# A nanobody against a DUF2642 domain-containing protein, swap by swap

The target is a DUF2642 domain-containing protein from *Paenibacillus*; the sequence shown may be one domain of it.

Target sequence: MSFEQLLSTHIGRTIEVFLANEFFSGQLLSVNNGTFTINFVDSYSSTQLTILIQSVEYLRVLLIFP

Starting nanobody sequence: QVQLVESGGGLVQAGGSLRLSCAASGFPAELHTIAWYRQAPGKEREWVAAILPDGSFTKYADSVKGRFTISRDNAKNTVYLQMNSLKPEDTAVYYCYVARLGQYWGQGTQVTVSA

The predicted pose of the binder on its target:
């Protein structure tokens, strides 16, 4: 199973994504064509971010309930 | 309710040090990644550092690497940011952040570094 295929099984879950010089977290909305999109929420707004899978250094899927 | 409260900010001379604290309540913070972000006047909020729940992995933005250290004390439900060799460019409001359902931010603490 490719990383892209594995990531697709987690659509709807909150993920944490470490890039070279960025950290983002949010709900995984879609996975397409070597990219994925998350809904990143700050205190004022929400923003959809589309991220290249190849740019990810480390990714976690949050499976722990509150 | 989930609450994050930053403290430890202030005015410091360039080359000095400050230690920020992020006190968490209303959730088991030891189960979550905690991150620091900062926002300088006229700039977008930028990521500074993050620490995983067990402390096994920390990561820093290039601009602070080697000068800042993130740590956690899970017994106190608190995350720290030790800031050394401070520069005027580090002047910003510093926020702690946790990503769980609802994504939560603290109110921020001001750090001002004078030349």
């Amino acid at each position: 199973m490719s990383f892209e295929q594995l990531l697709s099984t987690h659509i709807g879950r909150t993920i944490e994504v470490f890039l070279a010089n960025e950290f983002f977290s949010g709900q995984l909305l879609s996975v397409n064509n070597g990219t994925f999109t998350i809904n990143f929420v700050d205190s004022y707004s929400s923003t959809q971010l589309t991220i290249l899978i190849q740019s990810v250094e480390y990714l976690r899927v949050l499976l722990i309930f509150p | 309710q989930v609450q994050l409260v930053e403290s430890g900010g202030g005015l410091v001379q360039a080359g000095g040090s400050l230690r920020l604290s992020c006190a968490a309540s209303g959730f088991p913070a030891e189960l979550h990644t905690i991150a620091w972000y900062r926002q300088a006047p006229g700039k977008e909020r930028e990521w500074v550092a993050a620490i995983l729940p067990d402390g096994s992995f920390t990561k820093y933005a290039d601009s602070v690497k080697g000068r800042f250290t993130i740590s956690r004390d899970n017994a106190k439900n608190t995350v720290y940011l030790q800031m050394n060799s401070l520069k005027p460019e580090d002047t910003a409001v510093y926020y702690c952040y946790v990503a769980r359902l609802g994504q939560y931010w603290g109110q921020g603490t001001q750090v001002t570094v004078s030349a």

No measured affinities support anything said here about binding: the structures and the outcomes alike are computed predictions.

## P to T at 28, E to Y at 30, A to N at 99, R to Y at 100

I'm worried that this four-swap mutant, with P to T at position 28, E to Y at position 30, A to N at position 99 and R to Y at position 100, might wreck binding. Should I be?

No, it is predicted to bind better than the starting design, and all four swaps are carried forward. Positions 28 and 30, in CDR1, touch nothing steadily on the target before or after. The other two are in CDR3. There, A99 only rests against the target's S25, while N99 also hydrogen-bonds to it. R100 gives up its contact with the target's P66 when it becomes Y. The polar N99 beside a polar serine is a plausible source of the gain, but four swaps arrive together, so this mutant alone can't say which one matters.

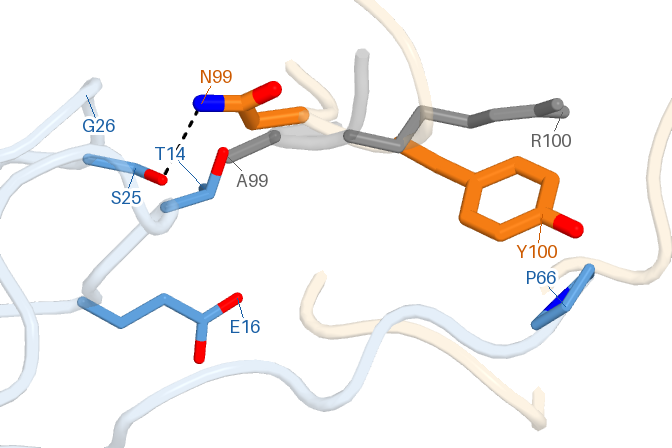
Close-up of A to N at position 99 and R to Y at position 100, with the old side chains in gray, the new ones in orange and the target's T14, E16, S25, G26 and P66 in blue. In every panel, a dashed line is a polar contact in that particular model; the description keeps to bonds found in a majority of the models.

## T to P at 33, A to D at 35, F to R at 57, K to R at 59

Is a mutant with T to P at position 33, A to D at position 35, F to R at position 57 and K to R at position 59 likely to be harmful to binding?

Yes, likely very harmful: it is predicted to be far worse than the best design so far, which stays unchanged. The model no longer finds a dependable placement for the binder, so there are no new contacts to read. What was at stake is clear, though. In CDR1, T33 hydrogen-bonds to the target's E16 and R60, and A35 sits against its F23. In CDR2, K59 forms a salt bridge with the target's E57, while F57 only grazes Y58. Putting a charged D against the greasy F23 looks costly, but the damage can't be divided among the four.

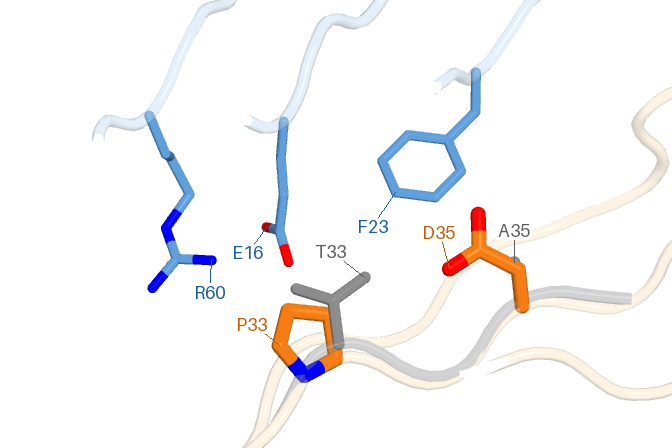
Close-up of T to P at position 33 and A to D at position 35, laid onto the earlier design's pose, with the target's E16, F23 and R60.

## A to I at position 35

Would A to I at position 35 be a gain or a loss for binding to the target?

A loss, and a large one by prediction; A35 stays. This CDR1 alanine packs directly on the target's F23. Isoleucine is also hydrophobic, so the change is mostly one of size, yet the model can't settle on a reliable pose for the mutant. The likely reading is that there is little spare room here for a bulkier side chain.

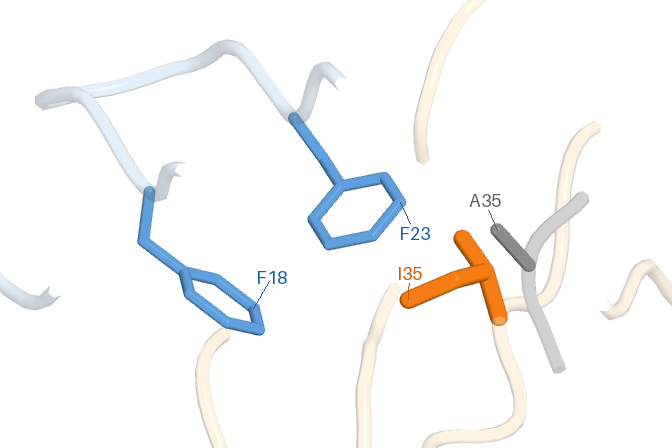
Close-up of A to I at position 35, with the target's F18 and F23.

## Y to L at position 97

Is the predicted binding of the nanobody to the target lower or higher after Y to L at position 97?

Lower, so Y97 stays. This CDR3 tyrosine does several jobs in the best design so far: it packs on the target's F23, S25 and F40, and its side chain hydrogen-bonds to the backbone of S25. L97 keeps only the packing on F23. Nearby, the binder's Q103 picks up a hydrogen bond to S25, which doesn't appear to make up the difference. Leucine is greasy enough for F23 but has no polar group to offer S25, and that probably explains the drop.

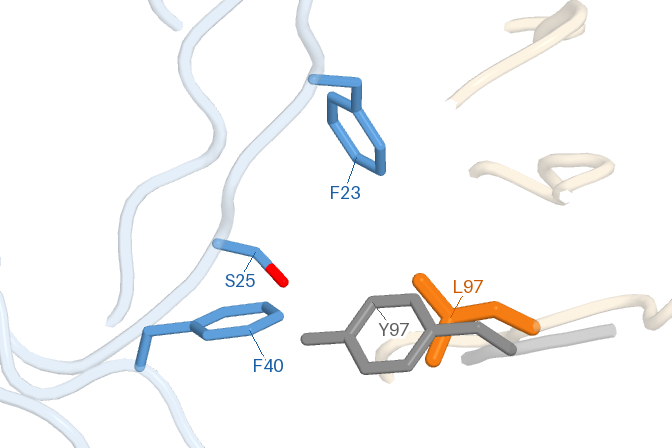
Close-up of Y to L at position 97, with the target's F23, S25 and F40.

## A to V at position 35

I'm worried that A to V at position 35 might weaken binding. Should I be?

Yes, binding is predicted to worsen, though not as severely as with isoleucine at the same place. A35 remains in the best design so far. V35 still packs on the target's F23, and elsewhere K59 gains packing on E57 while Q103 gains a hydrogen bond to the backbone of S25. The contacts alone would not have foretold a loss. Size offers a tentative explanation: valine is larger than alanine and smaller than isoleucine, and the predicted penalty grows in that order.

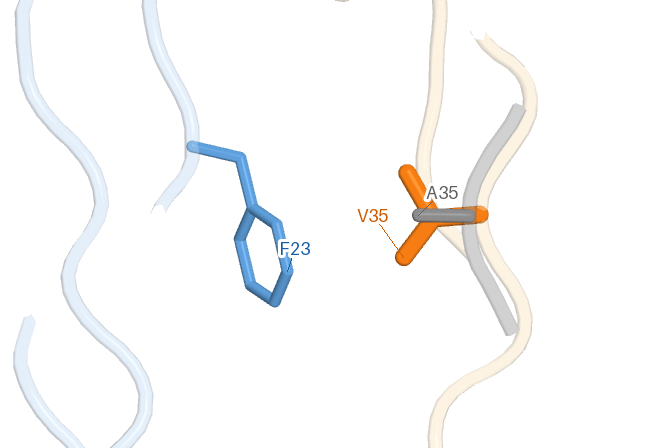
Close-up of A to V at position 35, with the target's F23.

## T to Y at position 33

Is T to Y at position 33 likely to be harmful to binding?

Yes, likely very harmful, and T33 is kept. In CDR1, T33 packs on the target's E16 and F23 and hydrogen-bonds to E16 and R60. Tyrosine also carries a hydroxyl, so the ability to hydrogen-bond isn't lost in principle. It is much larger, however, and the model gives no trustworthy pose with it in place. Bulk is the probable trouble.

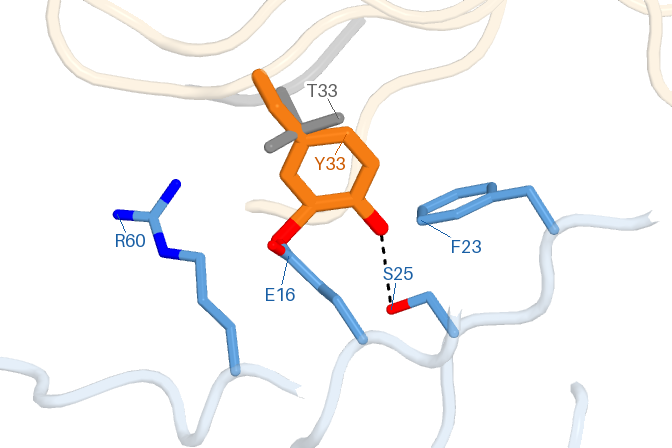
Close-up of T to Y at position 33, with the target's E16, F23, S25 and R60.

## T to P at position 28

Would T to P at position 28 be a gain or a loss for binding to the target?

A gain, by prediction, so P28 is carried forward. This puts back the residue the starting design had in CDR1. Neither T28 nor P28 steadily touches the target, so no direct contact explains the result. The differences show up elsewhere: the binder's F57 now packs on the target's F18, and K59 packs on E57 and hydrogen-bonds to the backbone of L19, while Y37 loses its packing on F23. Whether the proline causes those shifts is uncertain. It does seem that T28 was not what made the first four-swap mutant better.

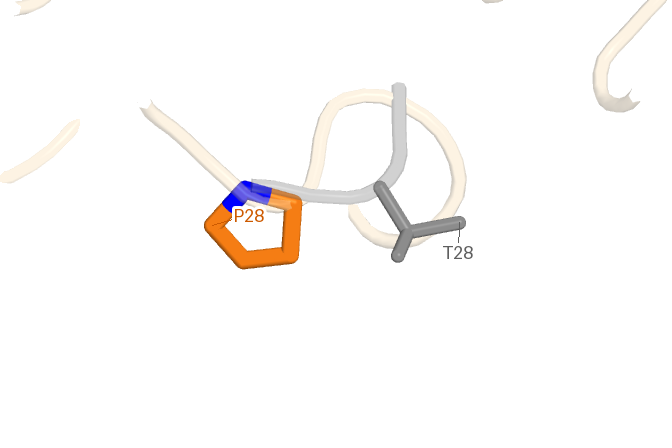
Close-up of T to P at position 28, where no target residue is close enough to be drawn.

## N to A at position 99

Is the predicted binding lower or higher after N to A at position 99?

Much lower, so N99 stays. In CDR3, N99 packs on the target's S25 and hydrogen-bonds to both its side chain and its backbone. A99 merely brushes T14, S25 and L62. The binder's W47 and K59 also lose contacts, with F18 and with L19 and E57 respectively, while Y97 gains a hydrogen bond to S25. Alanine's side chain can't hydrogen-bond, which is the likely heart of the problem. Because this swap is made alone, it also supports N99 as a real contributor to the earlier gain.

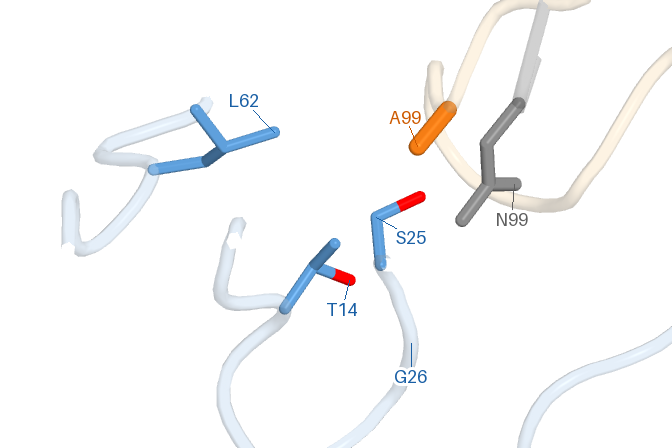
Close-up of N to A at position 99, with the target's T14, S25, G26 and L62.

## G to D at position 102

I'm worried that G to D at position 102 might hurt binding. Should I be?

Yes, it is predicted to worsen, and G102 remains. This CDR3 glycine only skims the target's V41, and D102 makes no steady contact at all. Next to it, the side chain of Q103 gains a hydrogen bond to V41's backbone, without rescuing the mutant. A negative charge beside a hydrophobic valine is a plausible mismatch.

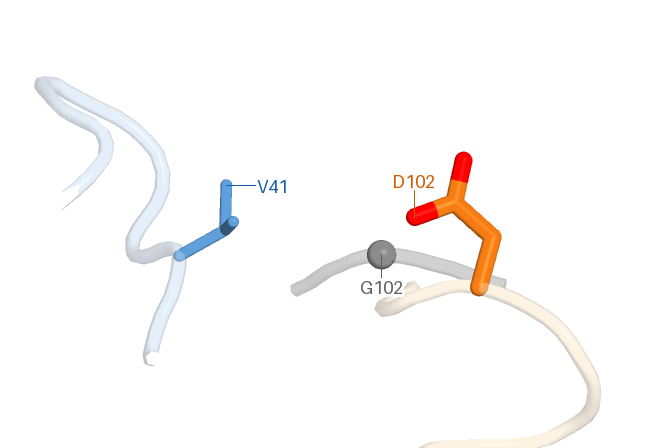
Close-up of G to D at position 102, with the target's V41.

## Q to N at position 103

Is Q to N at position 103 likely to be harmful to binding?

No, likely neutral: the prediction is about the same, and Q103 is kept. In CDR3, Q103 packs on the target's F40 and pairs with V41 backbone to backbone. N103 packs on F40, V41 and D42, and its side chain hydrogen-bonds to V41's backbone. The two residues carry the same amide group at different lengths, which may be why one can stand in for the other.

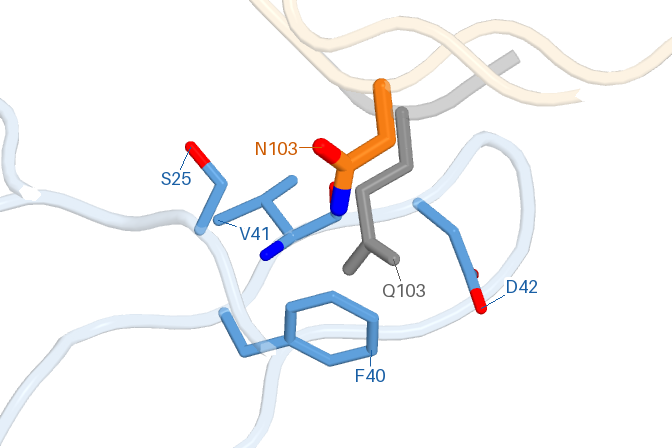
Close-up of Q to N at position 103, with the target's S25, F40, V41 and D42.

## G to P at position 102

Would G to P at position 102 be a gain or a loss for binding to the target?

Neither one, according to the prediction, and G102 stays. P102 packs on the target's V41 and D42, where glycine hardly reached V41. That extra contact buys no visible improvement. Still, an uncharged proline seems to be tolerated where the charged aspartate was not.

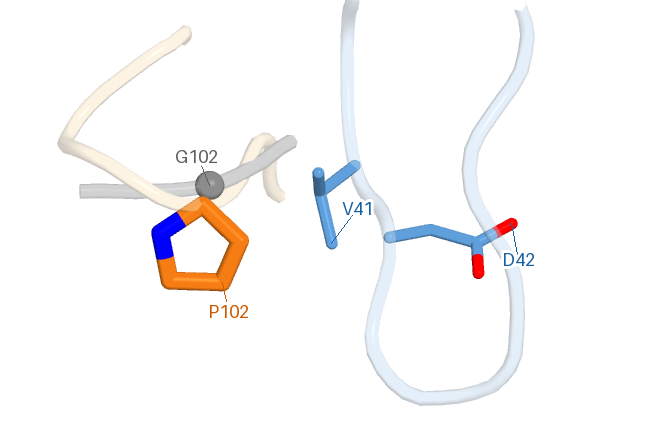
Close-up of G to P at position 102, with the target's V41 and D42.

## T to S at position 33

Is the predicted binding lower or higher after T to S at position 33?

Much lower, so T33 is kept. S33 retains the hydrogen bonds to the target's E16 and R60 but loses the packing on E16 and F23. Serine is essentially threonine without its methyl group, so that small greasy patch probably matters here. Other contacts move too: H32 packs on I64 and A50 on F23, while W47 loses F18 and K59 loses its hydrogen bond to L19's backbone.

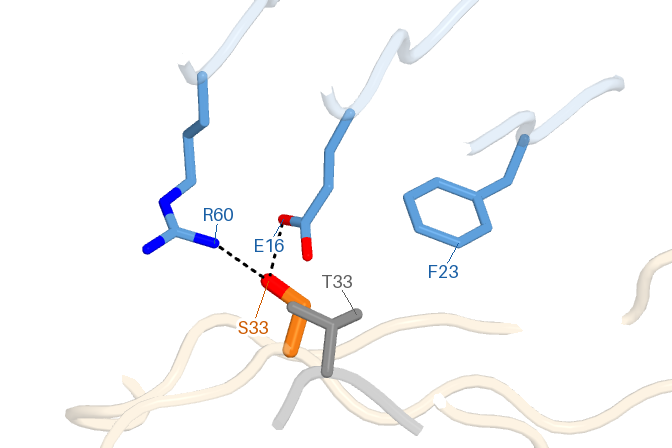
Close-up of T to S at position 33, with the target's E16, F23 and R60.

## L to Y at position 101

I'm worried that L to Y at position 101 might cost binding. Should I be?

No, it is predicted to improve it, and Y101 is carried forward. The contacts don't explain why. L101, in CDR3, packs on the target's P66, whereas Y101 only lightly approaches F65 and P66. On contacts alone, a reader could fairly have guessed the opposite.

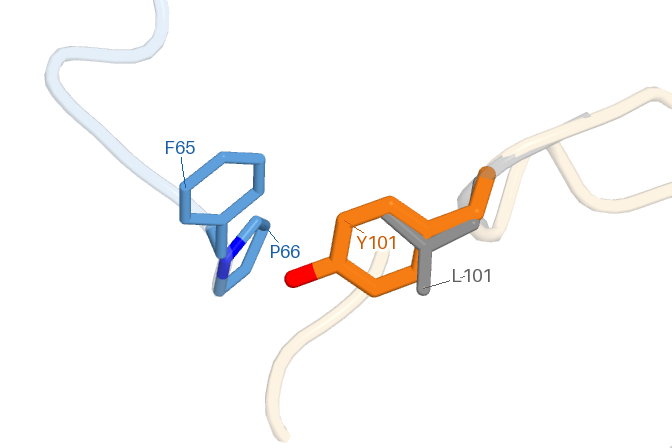
Close-up of L to Y at position 101, with the target's F65 and P66.

## L to F at position 52

Is L to F at position 52 likely to be harmful to binding?

No, likely neutral, with L52 kept. In CDR2, L52 packs on the target's R60, while the larger, aromatic F52 reaches F18 and Y58 as well. Y101 also gains hydrogen bonds to the backbones of F65 and P66, but K59 loses its own to L19. Gains and losses may roughly cancel.

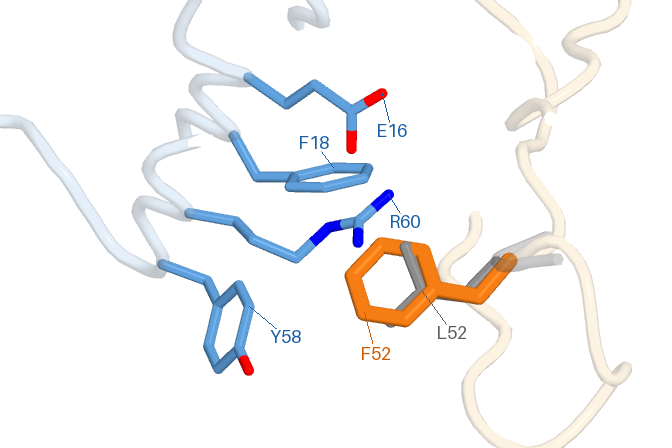
Close-up of L to F at position 52, with the target's E16, F18, Y58 and R60.

## A to V at position 35, now alongside Y101

Would A to V at position 35 be a gain or a loss now that the best design so far carries P28 and Y101?

Again a loss, by prediction, and A35 stays. V35 still packs on the target's F23, but Q103 loses its hydrogen bond to S25's backbone and its backbone pairing with V41. H32 and Y101 gain contacts with F65 that don't seem to compensate. Valine's extra bulk remains the likeliest reason.

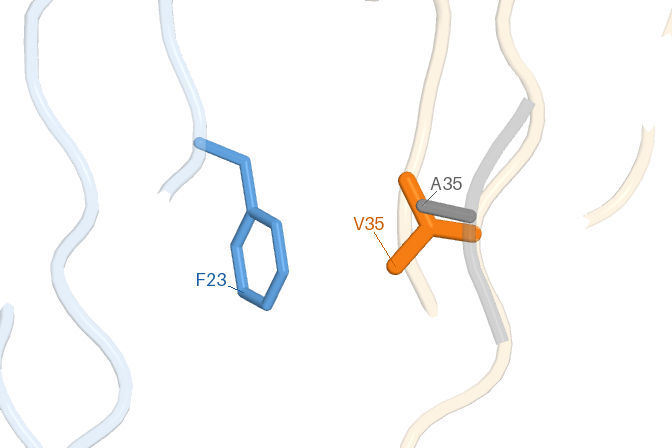
Close-up of A to V at position 35 in the later design, with the target's F23.

## P to D at position 53

Is the predicted binding lower or higher after P to D at position 53?

Much lower, so P53 stays. This may surprise, because D53 forms a salt bridge with the target's R60, which P53, in CDR2, only grazes. Meanwhile F57 loses its packing on F18, and K59 loses its contacts with L19's backbone and its packing on E57. One new charge pair apparently doesn't pay for that disruption, though why the neighbors shift is unclear.

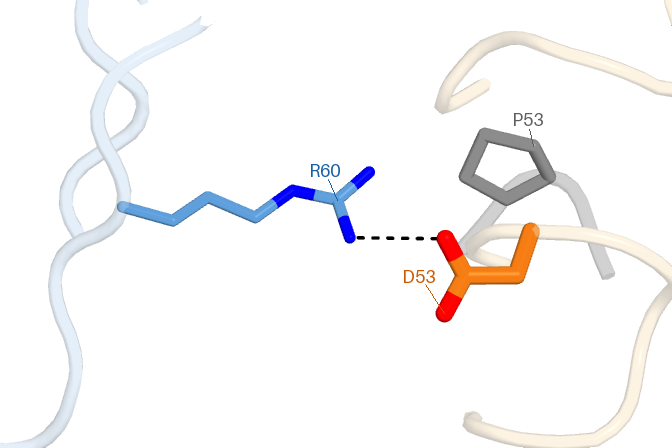
Close-up of P to D at position 53, with the target's R60.

## The design that comes out on top

The overall best is the mutant that gained Y101. It differs from the starting design by Y30, N99, Y100 and Y101, with P28 back in place, and is predicted to bind far better than the start.

Final nanobody sequence: QVQLVESGGGLVQAGGSLRLSCAASGFPAYLHTIAWYRQAPGKEREWVAAILPDGSFTKYADSVKGRFTISRDNAKNTVYLQMNSLKPEDTAVYYCYVNYYGQYWGQGTQVTVSA

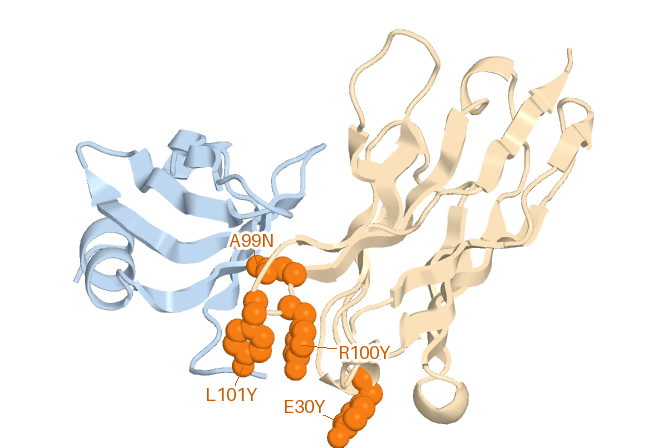
The whole final complex, with the target in pale blue, the binder in pale orange and the side chains that differ from the start as orange spheres.

## What this target wants from a binder

The predictions favor a snug, mostly hydrophobic fit around the target's F23, edged with well-placed polar contacts. At position 35 they favor small alanine; valine and isoleucine are both predicted to cost binding. At 33 they favor threonine, which combines hydrogen bonds to E16 and R60 with packing on F23. Serine gives up the packing, and tyrosine is probably too big.

In CDR3, position 97 favors an aromatic side chain with a polar group, and position 99 favors asparagine to hydrogen-bond with S25. Position 103 accepts either Q or N, and 102 accepts G or P but not a negative charge. Tyrosine is favored at 101 for reasons the contacts don't reveal. Y30 and Y100 arrived together with other swaps, so their own value is unknown.

In CDR2, K59 makes a salt bridge with the target's E57 and looks worth keeping, although it was changed only alongside other residues. Position 52 takes L or F, and 53 favors proline over aspartate. W47 and D62, never varied here, add contacts around N21. The broad caution is to avoid extra bulk against F23, and not to assume that a new contact, even a salt bridge, means better predicted binding.